Recognition of a glutaredoxin by a helical minibinder

An isoleucine near the start of a helix marks this site on a glutaredoxin from Prymnesiophyceae. It offers a nonpolar surface among acidic neighbors, with a strand bearing a phenylalanine close by. The binder is a helical protein of 87 residues.

Target sequence: MPQRKKFAADGNVKDQIQKEIEANPVVVFMKGVPSAPMCGFSKQVVEVLKTQGVPFKGINVLADPDVREGEFSNWPTVPQLYIGGEFIGGCDITVELHQSGELAEELRKAGVKD

Starting binder: GMSPEEILREAEEFLGGKNLEELKEMVRDMKEEMERGGLRFKLRAVDRVAAEKDVERMKRRIYLLIKENPVAAEFFEAYYEEKRRQQ

Here is the predicted structure of the unmutated complex.
């Protein structure tokens, strides 16, 4: 199980997150890629998004040394889901919103789901 | 400061004793402190919690926000310490 840490990401990591969430309506920062998730929490979020039937971008934080170093210092825990440029949650929040139907509402608000 | 495990344990106990109006006040205070800190792109998650009408779902959602958002965790730690000093 990954160890939780308090987060204070530096400005370059925040800028990279901002660029990705502005360019893509649905983004998940994760361990691995959507075709090969590398942890169970990341896999769960990917499965939820596939069930919703929406396009999404998965960003493997382990492939980017700048993002990885931020994680060892002050990077937030993964997975992290963004919809419409807004932080939605990690694994537990995403699963709960999926089960309640609220995730589908967020996806509709972002224009990716009918 | 408090460890992540201590923060979550105290949050569960703290939230368990609150009614809906107290939880709404806490969420409003959380939003105001996060806005003062300039975290503009993360605030809709707090707005979603603030709109919750069921007290037990609101407690659970505040707890999960503290668990999964480190800014929310930092807010709770400071909020809890401040409320304790005022007692």
């Amino acid at each position: 199980m990954p160890q939780r840490k308090k987060f204070a990401a530096d400005g370059n990591v925040k800028d990279q997150i901002q660029k990705e969430i502005e360019a893509n309506p649905v983004v998940v920062f994760m361990k691995g890629v959507p075709s090969a998730p590398m942890c169970g929490f990341s896999k769960q979020v990917v499965e939820v998004l596939k069930t919703q039937g929406v396009p999404f971008k998965g960003i493997n934080v382990l492939a980017d040394p700048d993002v990885r170093e931020g994680e060892f210092s002050n990077w937030p825990t993964v997975p992290q889901l963004y919809i419409g440029g807004e932080f939605i949650g990690g694994c537990d929040i995403t699963v709960e919103l999926h089960q309640s139907g609220e995730l589908a509402e967020e996806l509709r608000k972002a224009g990716v789901k009918d | 400061g408090m460890s992540p495990e201590e923060i979550l344990r105290e949050a569960e106990e703290f939230l368990g004793g609150k009614n809906l109006e107290e939880l709404k006040e806490m969420v409003r205070d959380m939003k105001e402190e996060m806005e003062r800190g300039g975290l503009r792109f993360k605030l809709r998650a707090v707005d979603r919690v603030a709109a919750e009408k069921d007290v037990e779902r609101m407690k659970r959602r505040i707890y999960l926000l503290i668990k999964e958002n480190p800014v929310a965790a930092e807010f709770f730690e400071a909020y809890y310490e401040e409320k304790r000093r005022q007692q």

Every structure and every change in binding described here is a computational prediction, unconfirmed by measurement.

The isoleucine is target I93, and the binder's fourth helix lies against it, while the third helix reaches target E86, L97 and E106. All mutations are in the binder. Each mutant is made from and compared with the incumbent, the best design so far, which at first is the starting binder.

1. L64Q puts an amide in place of a helix 4 leucine that rests against target D92 and I93. Predicted affinity falls sharply. The mutant has no reliable bound model, but a polar side chain is probably a poor cover for the hydrocarbon of target I93.

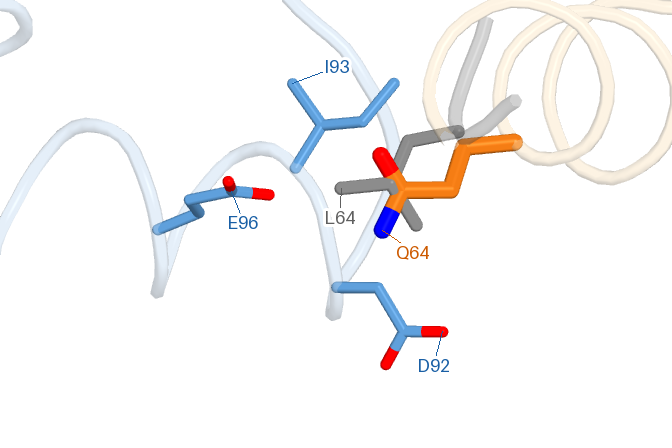
L64Q, with the old side chain in gray, the new one in orange, and target D92, I93 and E96 in blue. Only one of the repeated predictions is pictured each time, with dashes for its possible hydrogen bonds; the description keeps to bonds found in a majority of the models.

2. R44H, R61Y, E68Y and P70V come together. Binder R44 lies against target E86, R61 forms salt bridges with target E96 and E102, E68 hydrogen-bonds to the backbone of target G90, D92 and I93, and P70 grazes target P76. The combination is computed to be strongly unfavorable. No dependable pose emerges, and the loss cannot be assigned to any one mutation.

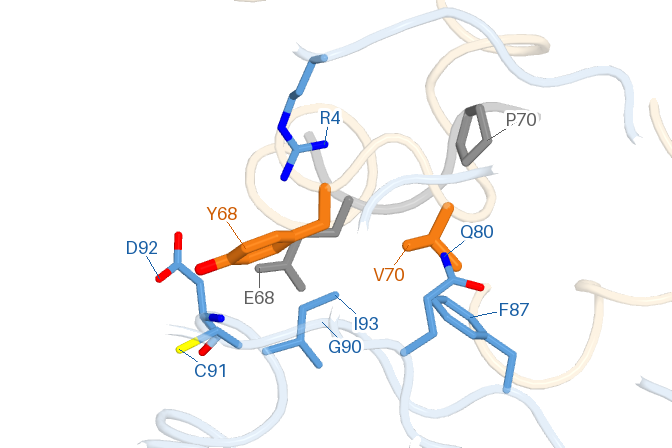
E68Y and P70V, laid onto the incumbent's pose, with target F87, G90, D92 and I93.

3. R61K shortens the helix 4 side chain that pairs with target E96 and E102, keeping its charge. Predicted binding is reduced, and the binder's placement becomes uncertain. Positive charge alone is apparently not enough at this position.

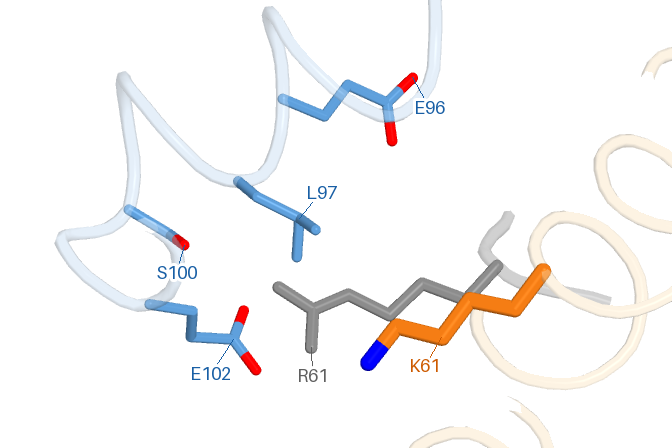
R61K with target E96, L97, S100 and E102.

4. R61Y exchanges the same salt-bridging arginine for a neutral aromatic residue. Predicted binding is essentially unchanged, so the incumbent stays. In a shifted pose, the tyrosine lies against target E96 and hydrogen-bonds to it. Arginine and tyrosine both offer a flat group that can donate a hydrogen bond, which may explain why either serves better than lysine.

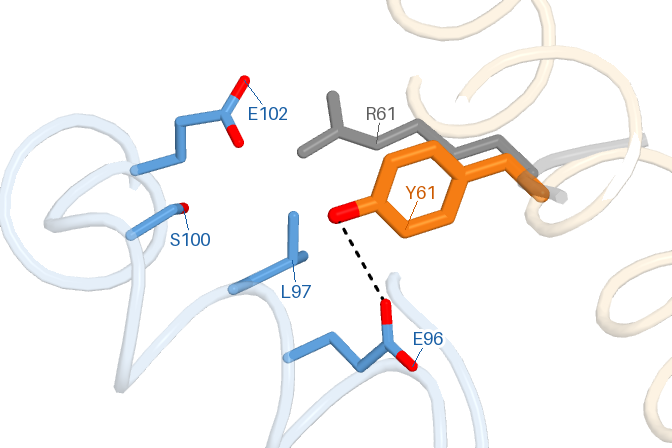
R61Y with target E96, L97, S100 and E102.

5. L64F replaces the leucine over target D92 and I93 with a larger nonpolar residue. The predicted effect is negative, though less so than for glutamine. With no trustworthy pose the reason is an inference: the position seems to reward leucine's size and shape as well as its hydrophobicity.

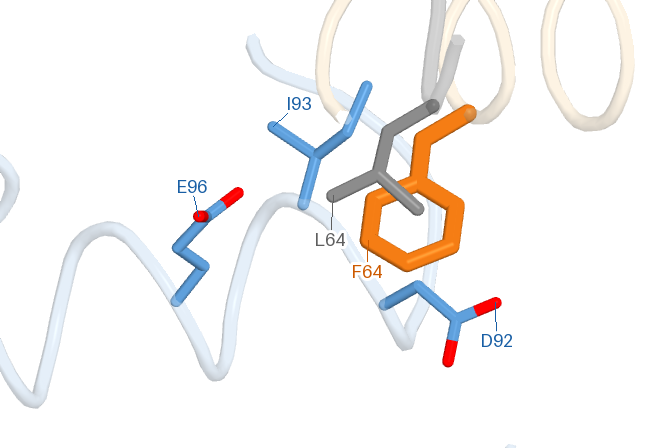
L64F with target D92, I93 and E96.

6. R48V, R61I, L65I and E68F all install nonpolar side chains. Binder R48 touches target L97 and pairs with target E106, R61 bridges target E96 and E102, L65 brushes target I93, and E68 holds the target backbone. This mutant is expected to be a much weaker binder. Its pose is unresolved, but none of the new side chains could replace the salt bridges or hydrogen bonds removed.

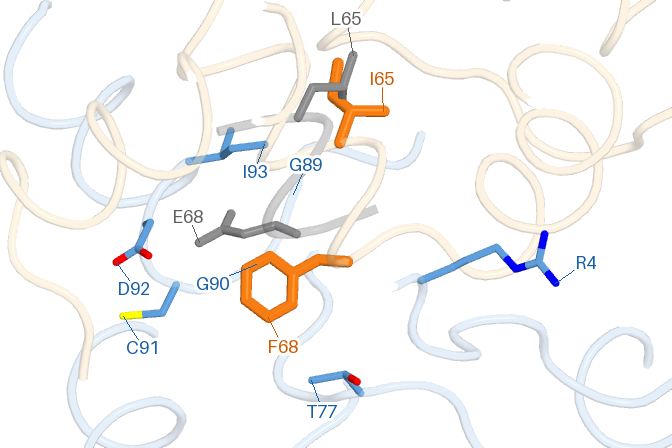
E68F and L65I with target G90, C91, D92 and I93.

7. E68H alters only the glutamate at the end of helix 4, which meets the backbone of target G90, D92 and I93. Predicted affinity falls steeply, and no clear pose remains. Those target residues lie where a helix begins, a place that typically exposes backbone NH groups. A carboxylate can cap such a site by accepting several hydrogen bonds at once, which histidine probably cannot match.

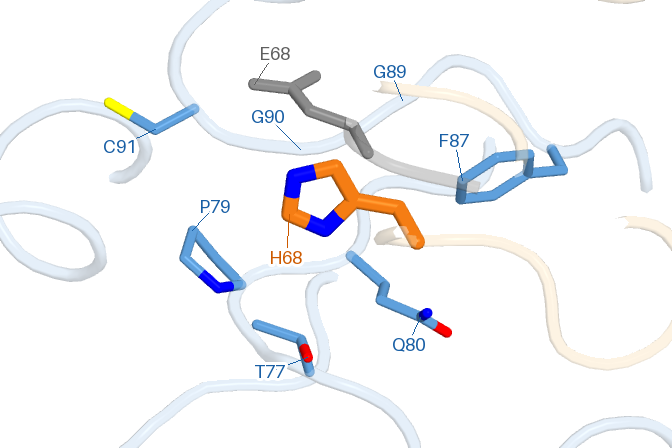
E68H with target Q80, F87, G89, G90 and C91.

8. F41Y, R61Y, E68G and N69V are combined. Binder F41 skims target Q18 and G85 to F87, and loop residue N69 leans on target F87, while R61 and E68 supply the salt bridges and helix cap. The predicted effect is strongly negative, with no settled pose. Since R61Y alone is neutral, loss of the cap is a plausible cause, though it is not isolated.

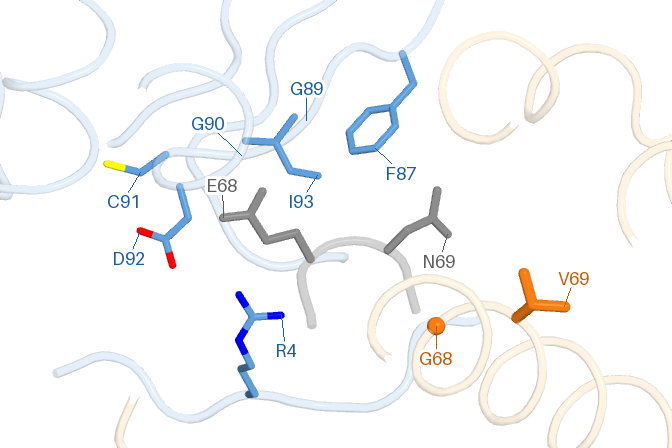
E68G and N69V, laid onto the incumbent's pose, with target F87, G90, D92 and I93.

9. P70E places an acid at the start of helix 5, where proline only grazes target P76. Predicted binding is greatly improved, and the mutant becomes the incumbent. The contacts do not explain the gain: binder E70 sits near the like charge of target E71, and binder R61 loses its bridge to target E96. Replacing the rigid proline may let the neighboring segment settle more comfortably.

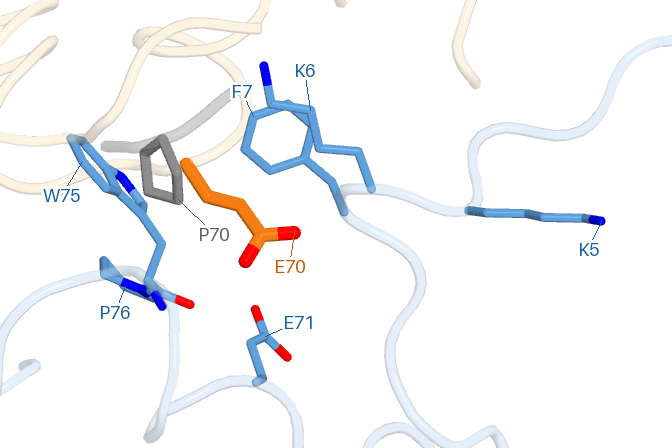
P70E with target K5, K6, E71, W75 and P76.

10. P4L, R60E, R61E and E68D are added to the P70E background. Binder P4 has no lasting target contact, while R60 and R61 pair with target E96 and E102, respectively. Binder E68 caps the helix and now also bonds to target Q80 through its own backbone. The set is computed to be highly unfavorable and yields no reliable pose. Repulsion from the target's acids and a shortened cap could both contribute.

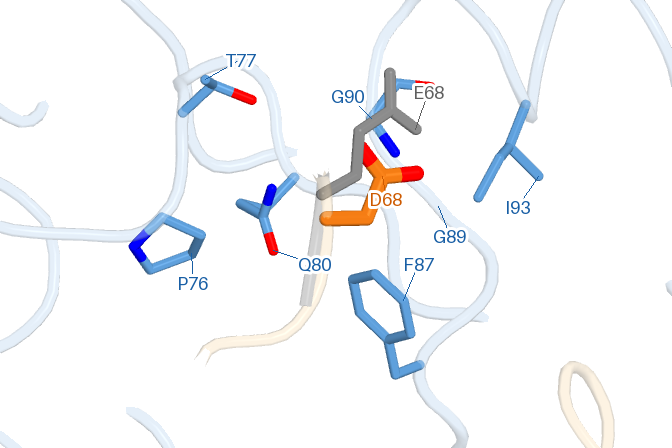
E68D, laid onto the incumbent's pose, with target Q80, F87, G90 and I93.

11. G37L, F41Q, L65H and V71D span helices 2 to 5. Binder G37 and V71 make no persistent target contact, F41 skims target G85 to F87, and L65 brushes target F87 and I93. Predicted affinity rises, and all four mutations pass into the new incumbent. In a shifted pose, Q41 makes a backbone-to-backbone hydrogen bond with target F87 and H65 rests on target I93, while L37 and D71 remain unengaged. Binder K42 also settles against target F87, and R44 and R57 gain salt bridges to target E86 and E102, respectively. Better overall seating is the likely reason, but no single mutation can be credited.

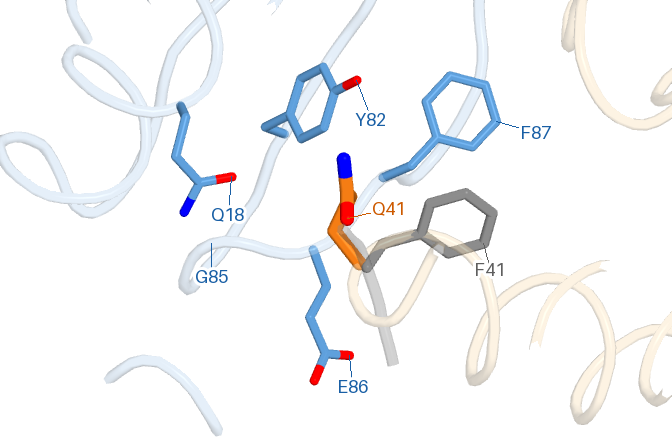
F41Q with target Q18, Y82, G85, E86 and F87.

12. R48K, H65M, E68L and E70W alter, in order, the bridge to target E106, the contact with target I93, the helix cap and a glancing contact with target P76. Predicted binding is greatly reduced, leaving the pose undefined. A leucine side chain cannot accept hydrogen bonds, which may account for much of the loss.

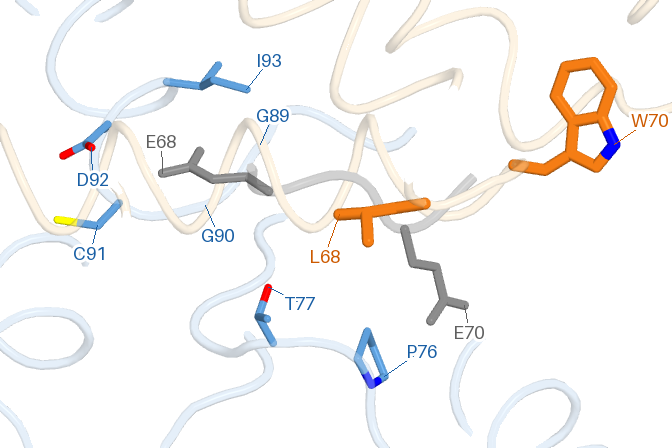
E68L and E70W, laid onto the incumbent's pose, with target P76, G90, D92 and I93.

13. Q41R, K42Y and R48E in helix 3 accompany H65M. Binder Q41 and K42 engage target F87, R48 pairs with target E106, and H65 covers target I93. The result is expected to be a far weaker binder, and it has no dependable pose. Retaining binder E68 is evidently not sufficient. An acid facing target E106, or crowding near target F87, may be responsible.

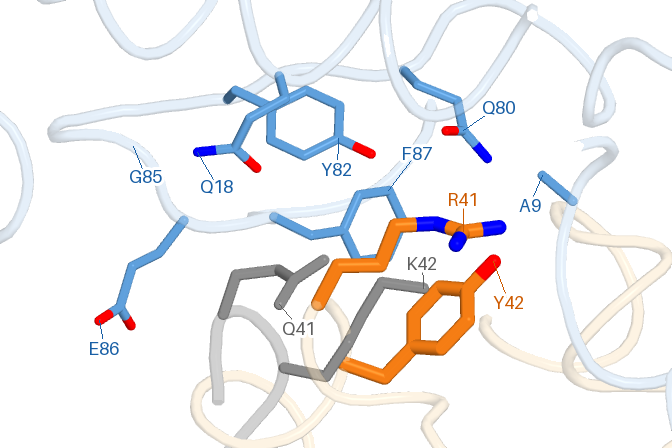
Q41R and K42Y with target Q18, Y82, E86 and F87.

14. E68D, now alone, removes one methylene from the glutamate that bonds to the backbone of target G90, C91, D92 and I93. The predicted effect is large and negative. The pose shifts, bringing binder E70 against target P76. Aspartate keeps the bonds to target Q80, G90 and I93 but loses those to target C91 and D92. Because the charge is the same, reach appears to decide how fully the helix is capped.

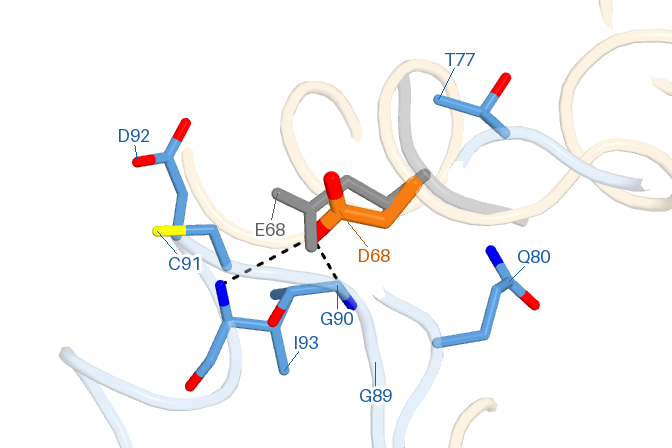
E68D with target Q80, G90, C91, D92 and I93.

15. Q41L, R44H, R57T and E68Y make up this mutant. Binder Q41 bonds to the backbone of target F87, R44 bridges target E86 and E106, R57 pairs with target E102, and E68 forms the cap. Predicted affinity falls a long way. No convincing pose is found, plausibly because the capping carboxylate and the salt bridges go together.

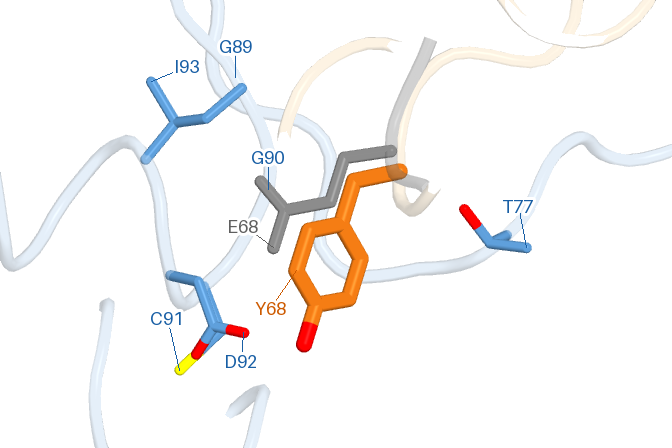
E68Y, laid onto the incumbent's pose, with target G90, C91, D92 and I93.

16. K42R, L64Y, E68V and E70L change the lysine on target F87, the leucine on target D92 and I93, the cap, and the glutamate beside target P76. Together they are computed to be very unfavorable, and the bound geometry is uncertain. The single mutants suggest that both a ring at binder position 64 and the loss of binder E68 are costly.

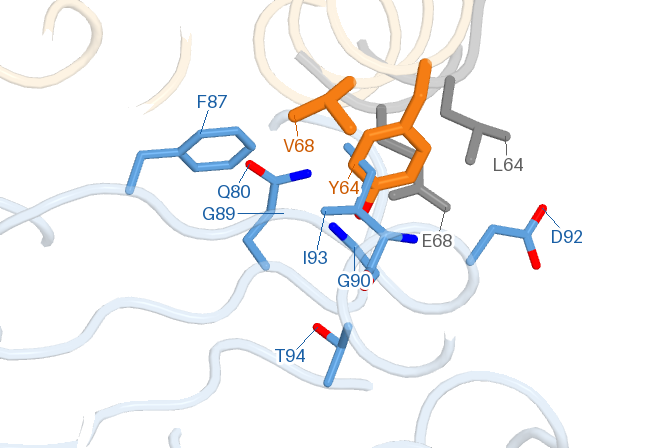
E68V and L64Y, laid onto the incumbent's pose, with target F87, G90, D92 and I93.

17. K42I, R48S, R61K and E70D replace residues that respectively lean on target F87, pair with target E106, pair with target E102 and graze target P76. Predicted binding is much reduced, without a reliable pose. R61K is unfavorable alone in the starting binder, and serine cannot form a salt bridge, so poorer pairing with the target's acids is a reasonable guess.

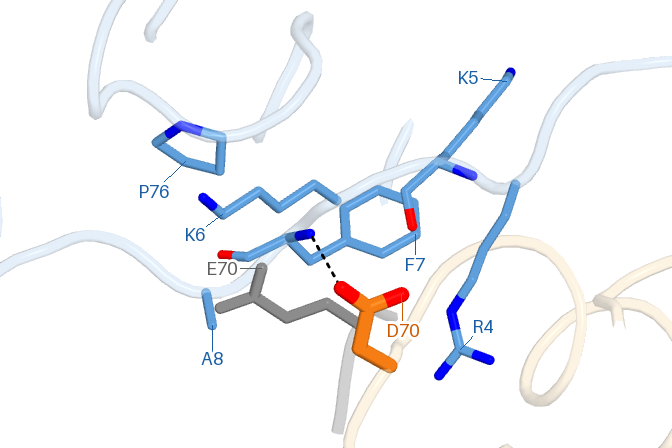
E70D with target R4, K5, K6, F7 and P76.

The best design of the series is mutant 11, which carries G37L, F41Q, L65H, P70E and V71D. It is expected to be a much stronger binder than the starting design, and its interface is modelled with confidence.

Final binder: GMSPEEILREAEEFLGGKNLEELKEMVRDMKEEMERLGLRQKLRAVDRVAAEKDVERMKRRIYLHIKENEDAAEFFEAYYEEKRRQQ

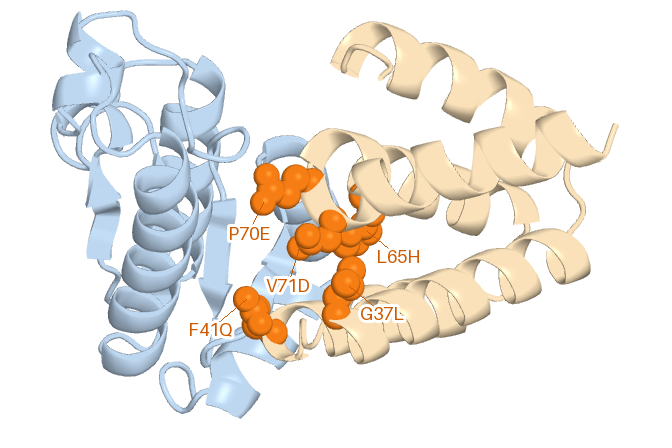
The final complex, with the target in pale blue, the binder in pale orange, and side chains that differ from the start as orange spheres.

The predictions favor, most clearly, a glutamate at binder position 68 to cap the target backbone from G90 to I93, and a leucine at position 64 to cover target D92 and I93. Histidine or aspartate at 68, and glutamine or phenylalanine at 64, each lower predicted affinity on their own.

Around this center, the favored design meets the target's acids with basic side chains: binder R44 with target E86 and E106, R48 with target E106, R57 and R61 with target E102, R60 with target E96, and K67 with target D92. Only position 61 is varied alone, and it tolerates tyrosine better than lysine. Acids at binder positions 48, 60 and 61 appear only in unfavorable combinations and seem best avoided.

At the margins, the backbone of binder Q41 joins K42 and N69 in engaging target F87, and binder H65 adds cover for target I93, although their separate contributions are unknown. At binder position 70, the predictions strongly favor glutamate over proline, for reasons the contacts do not reveal.